Q: How does a binder grip a mostly helical surface where greasy leucines sit among acidic side chains? That is the problem posed by this site on a STAS domain-containing protein from Planctomycetaceae.

The target is: MYSCNKQGAISIIEGTDALALDYLEEIGGLFDECLNSGQPKIVFSFKNTPLVDSAGLEWLLDALEKCLISGGNLKLAAPNPLCEDILRITGFLSRFEVYPDTLSAVGSYTR

The starting nanobody is: DVQLQASGGGSVQAGGSLRLSCVASQNLFSFDAMGWYRQVPGSQRERVALISGDKAKSAGSVEGRFTISRDNAKNSIYLQMNNLKPEDSAVYYCRAFNFTIYWGQGTQVTVSS

A: It has to cover the hydrophobic groups while leaving the charges with water or a polar partner. Every structure here is predicted, and each verdict on binding is computed from those models rather than measured. Numbering runs sequentially along each chain, not by an antibody scheme. Each mutant is compared with the reference, the best design so far.

Q: The binder's Ile101, in CDR3, rests against target Leu61. Would Ile101Lys hurt how it sticks?

A: Yes, it's predicted to hurt. The mutant has no reliable modelled placement, but a charge is probably a poor neighbour for leucine.

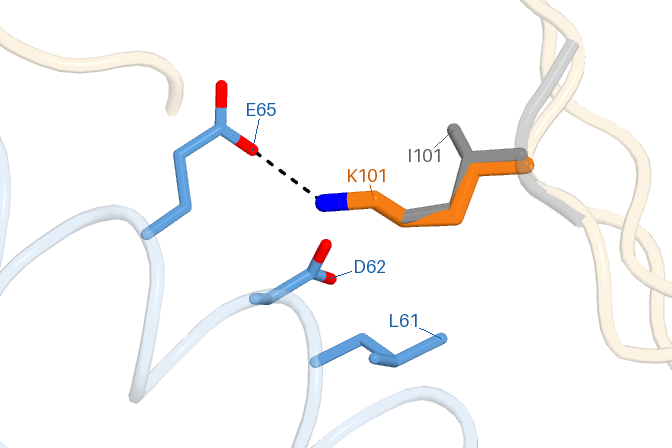
Ile101Lys near target Leu61, Asp62 and Glu65, with the old side chain gray, the new one orange and target residues blue. Here and below, any dashes link polar atoms that lie close in one sampled model; a bond that most other predictions lack is treated as absent in the text.

Q: Consider Phe97Arg, replacing a CDR3 ring that touches target Leu57, Glu58, Leu61 and Phe92. Does it raise, lower or preserve binding?

A: It lowers predicted binding sharply. No dependable complex emerges. Arginine could in principle pair with Glu58, but presumably cannot replace the ring's hydrophobic contact.

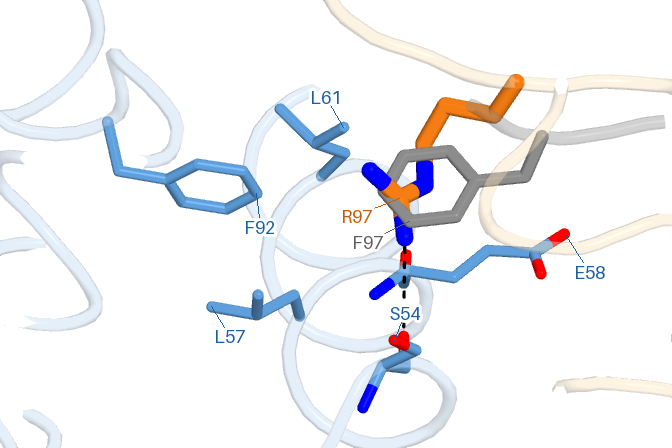
Phe97Arg beside target Leu57, Glu58, Leu61 and Phe92.

Q: Ala33 in CDR1 has no consistent target contact. If Ala33Thr went in, would the complex be more or less stable?

A: Much more stable in the prediction, so this becomes the reference. Threonine fits against target Ser54 and Ala55 and hydrogen-bonds to Glu58. That apparently outweighs losses in the binder's framework: Tyr37 and Arg47 give up their hydrogen bond and salt bridge to Glu58, and Gln44 leaves target Lys66.

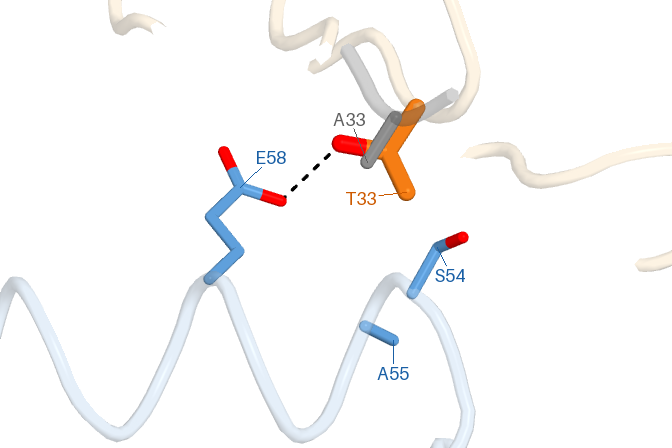
Ala33Thr beside target Ser54, Ala55 and Glu58.

Q: Phe99 in CDR3 lies against target Leu57, Thr90 and Phe92, with a backbone hydrogen bond to target Arg95. Would Phe99Ser hurt binding?

A: No, no real effect is predicted, and the reference stays. The ring's contacts disappear while the backbone bond survives, suggesting the ring is dispensable.

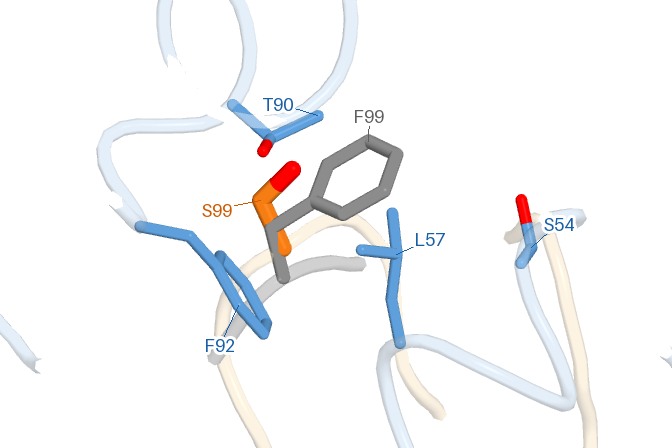
Phe99Ser near target Leu57, Thr90 and Phe92.

Q: Consider Asp32Gln, at a CDR1 position touching target Ser54. Does it raise, lower or preserve binding?

A: It raises predicted binding and joins Thr33 in the reference. Glutamine keeps the contact and adds a hydrogen bond to Ser54, although binder Leu50 loses touch with target Leu21. The new bond probably helps, as may shedding a negative charge near an acidic surface.

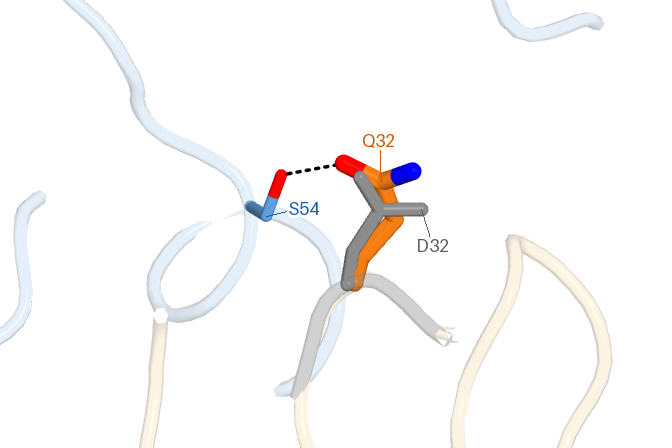
Asp32Gln beside target Ser54.

Q: Lys55 in CDR2 touches target Leu21 and forms a salt bridge with Asp22. Would Lys55Arg make the complex more or less stable?

A: About equally stable, as modelled, so lysine stays. Arginine makes the same contacts, so either long, positive side chain seems to serve.

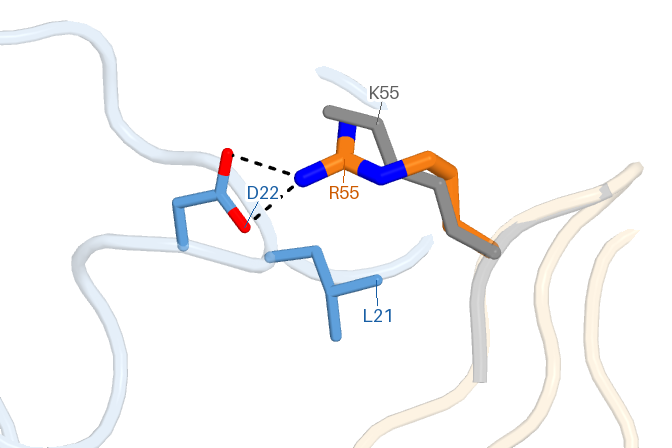
Lys55Arg beside target Leu21 and Asp22.

Q: Phe97 now contacts target Leu57, Glu58 and Leu61. Would Phe97Val hurt binding?

A: Yes, it's predicted to hurt badly. The mutant's position on the target is uncertain. Valine is hydrophobic, but probably too small to cover what the ring covers.

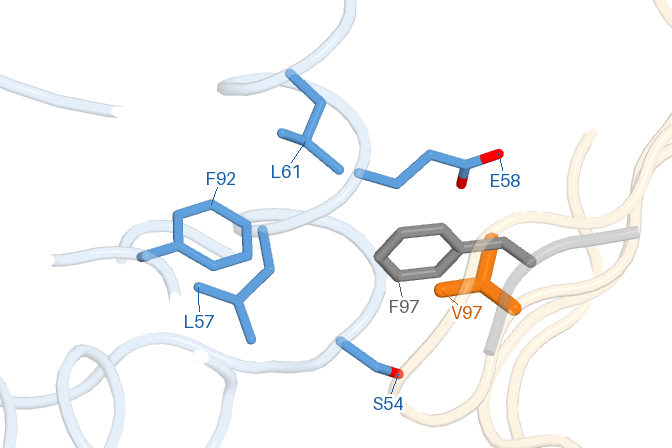
Phe97Val near target Leu57, Glu58 and Leu61.

Q: Consider Ile101Lys on the present reference, where the isoleucine still meets target Leu61. What happens to binding?

A: Predicted binding falls steeply. Again the contacts cannot be trusted, and the CDR1 gains apparently do not make a charge acceptable here.

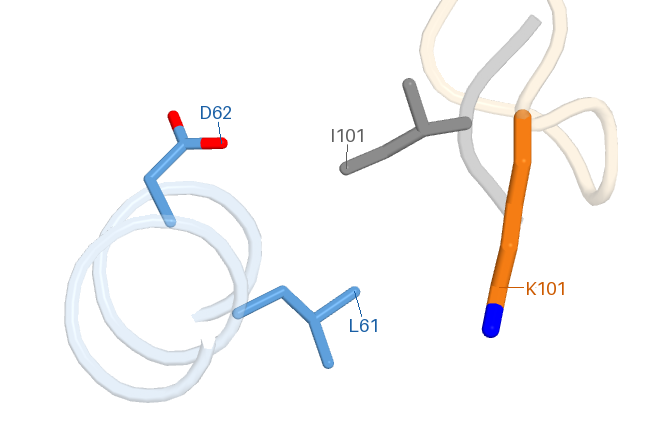
Ile101Lys, overlaid on the earlier design's pose, near target Leu61 and Asp62.

Q: Ser52 in CDR2 only grazes target Leu21. With Ser52Leu, would the complex be more or less stable?

A: More stable, by prediction, and Leu52 is carried forward with Gln32 and Thr33. Leucine settles against target Leu21 and Asp53, likely filling space that serine leaves open.

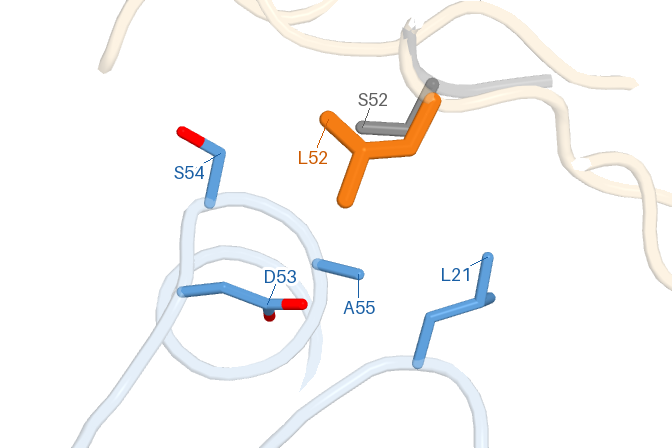
Ser52Leu beside target Leu21, Asp53, Ser54 and Ala55.

Q: Would Leu52Asp, replacing that contact with target Leu21 and Asp53, hurt binding?

A: Yes, it's expected to hurt. The new carboxylate sits near target Asp53, so repulsion probably compounds the lost hydrophobic contact. Binder Lys57 gains a hydrogen bond to the backbone of target Asp22, while Thr33 loses target Ala55.

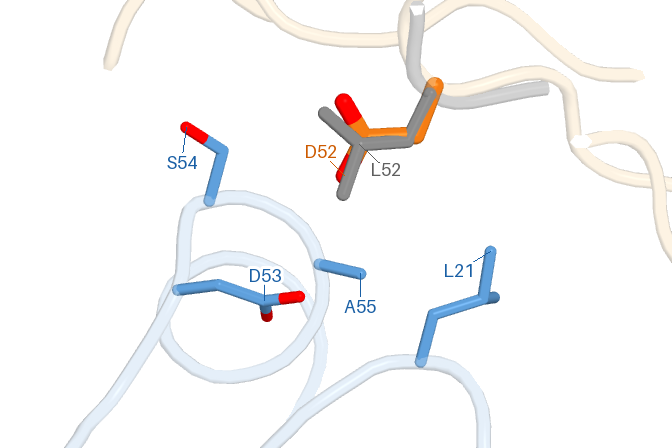
Leu52Asp near target Leu21 and Asp53.

Q: Consider Phe97Leu, where the ring meets target Leu57, Glu58 and Leu61. Does it raise, lower or preserve binding?

A: It greatly lowers computed binding. The model finds no convincing arrangement. Even a sizeable aliphatic group seems unable to stand in for the broad, flat ring.

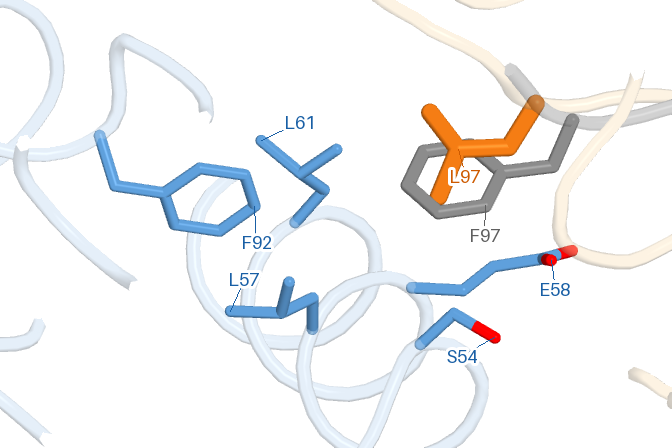
Phe97Leu near target Leu57, Glu58 and Leu61.

Q: If Leu52Phe went in, where leucine touches target Leu21 and Asp53, would the complex be more or less stable?

A: Less stable, as predicted. The ring keeps those partners and reaches target Ala55, but binder Thr33 loses target Ser54, and framework Gly60 loses its backbone hydrogen bond to target Glu25. The extra bulk may nudge the surfaces out of register.

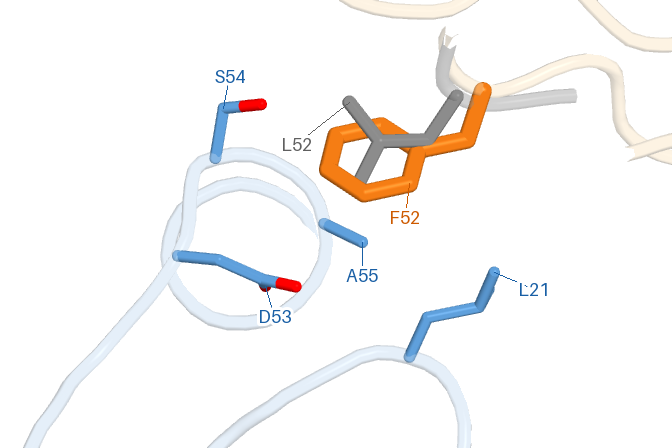
Leu52Phe beside target Leu21, Asp53 and Ala55.

Q: Would Phe97Lys hurt, putting an amine where the ring lies against target Leu57, Glu58 and Leu61?

A: Yes, a large loss is predicted. No trustworthy geometry results. As with arginine, a possible charge pair seems a poor exchange for the ring.

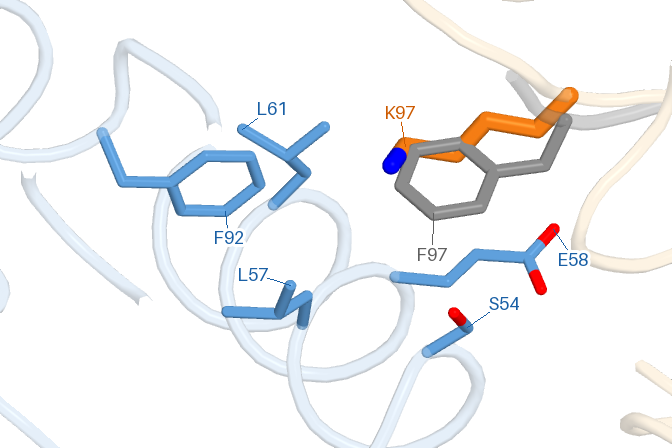
Phe97Lys, overlaid on the earlier design's pose, near target Leu57, Glu58 and Leu61.

Q: Consider Leu52Ile, swapping the leucine against target Leu21 and Asp53 for its isomer. Does binding rise, fall or hold?

A: It falls a long way in the prediction. Isoleucine touches target Leu21 and Ala55 but not Asp53. Binder Thr33 loses Ala55, and Lys57 gains a hydrogen bond to the backbone of target Asp22. Branching nearer the main chain may spoil the fit, though these contacts hardly explain so large a drop.

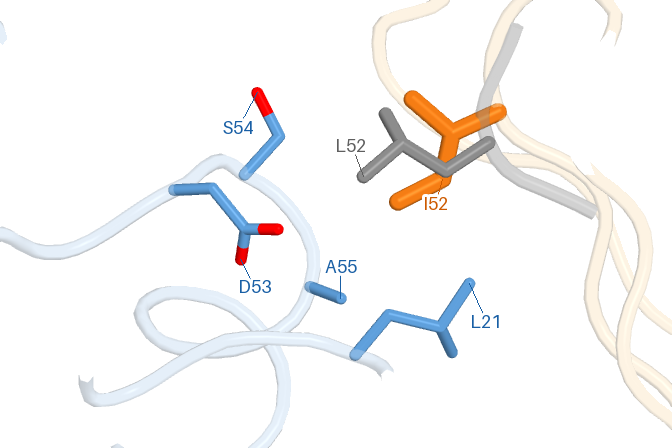
Leu52Ile near target Leu21, Asp53 and Ala55.

Q: Phe99 still touches target Leu57, Thr90 and Phe92, with its backbone bond to target Arg95. Would Phe99Tyr leave the complex more or less stable?

A: About equally stable in the model, so the reference is unchanged. Those contacts all persist, and binder Leu50 regains target Leu21. The hydroxyl appears to be simply tolerated.

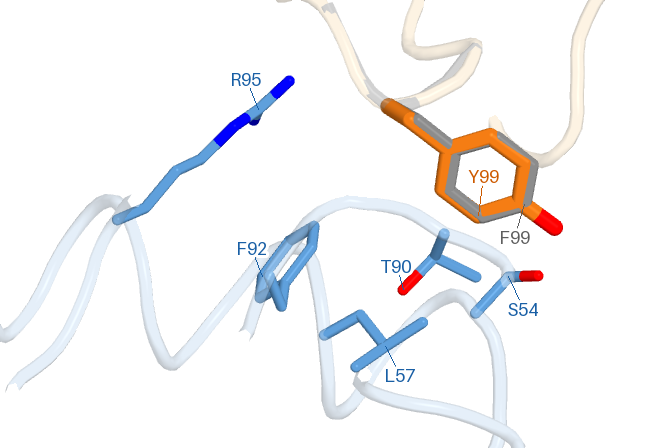
Phe99Tyr beside target Leu57, Thr90, Phe92 and Arg95.

Q: Would Ile101Leu, at the contact with target Leu61, hurt binding?

A: No, little change is expected, and isoleucine stays. Leucine touches target Leu61 and Glu58, while binder Phe97 gains target Ser54 and Thr33 loses target Ala55. Hydrophobicity seems to matter more here than branching.

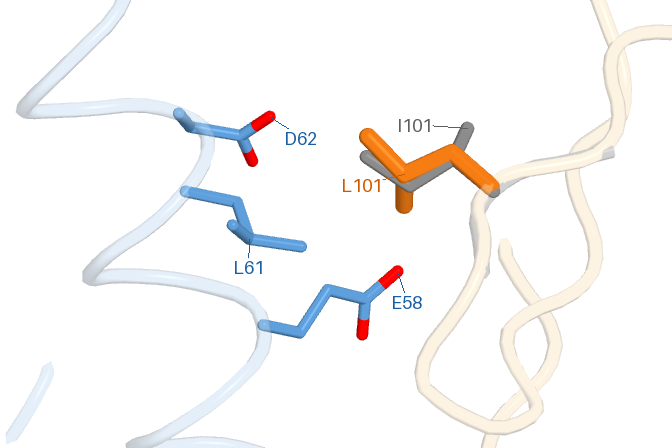
Ile101Leu beside target Glu58, Leu61 and Asp62.

Q: Consider Phe99His, changing the ring that meets target Leu57, Thr90 and Phe92. Does it raise, lower or preserve binding?

A: It lowers predicted binding severely. Histidine keeps only target Thr90 and the backbone bond to target Arg95. Elsewhere, binder Gln32 loses its hydrogen bond to target Ser54, and Lys55 loses target Leu21 and Asp22. Since serine is tolerated, lost ring contacts cannot be the whole reason. A wider shift may be responsible, but why histidine would cause one is unclear.

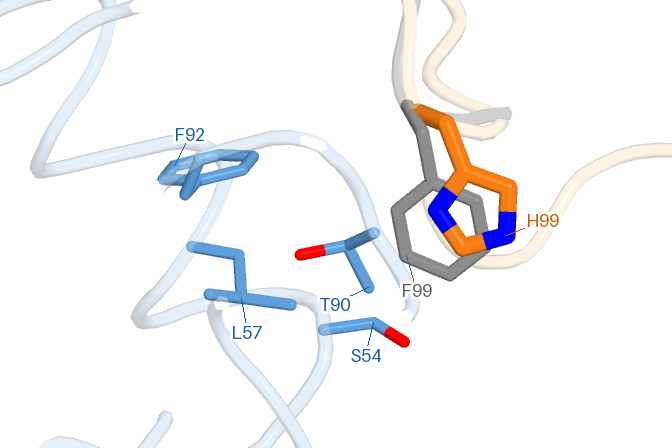
Phe99His near target Leu57, Thr90 and Phe92.

Q: Which design comes out best overall?

A: Asp32Gln + Ala33Thr + Ser52Leu, which is predicted to bind far better than the starting nanobody and has a confidently modelled interface.

Its sequence is: DVQLQASGGGSVQAGGSLRLSCVASQNLFSFQTMGWYRQVPGSQRERVALILGDKAKSAGSVEGRFTISRDNAKNSIYLQMNNLKPEDSAVYYCRAFNFTIYWGQGTQVTVSS

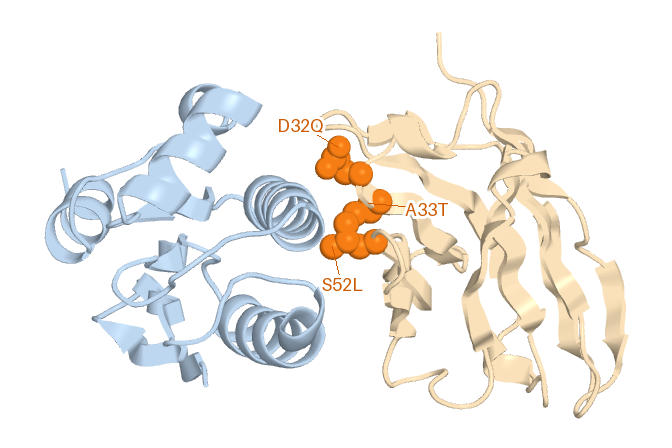
The final complex, with the target pale blue, the binder pale orange and the Asp32Gln + Ala33Thr + Ser52Leu side chains as orange spheres.

Q: What does this target want from a binder?

A: The predictions favor a hydrophobic centre in CDR3: phenylalanine at 97 over target Leu57, Glu58 and Leu61, and isoleucine or leucine at 101 against Leu61. In CDR2 they favor leucine at 52, beside target Leu21 and Asp53. In CDR1 they favor neutral hydrogen-bonding groups, Gln32 for target Ser54 and Thr33 for target Glu58.

Positive charge fits where it has a modelled partner: lysine or arginine at 55 pairs with target Asp22, and the binder's own Arg95, untested by substitution, pairs with target Glu58 and Asp62. Binder position 99 accepts phenylalanine, tyrosine or serine.

The predictions argue against aliphatic or positive replacements at 97, lysine at 101, histidine at 99, and aspartate, phenylalanine or isoleucine at 52. Acidic as this site is, they favor keeping its leucines covered with hydrophobic side chains that fit.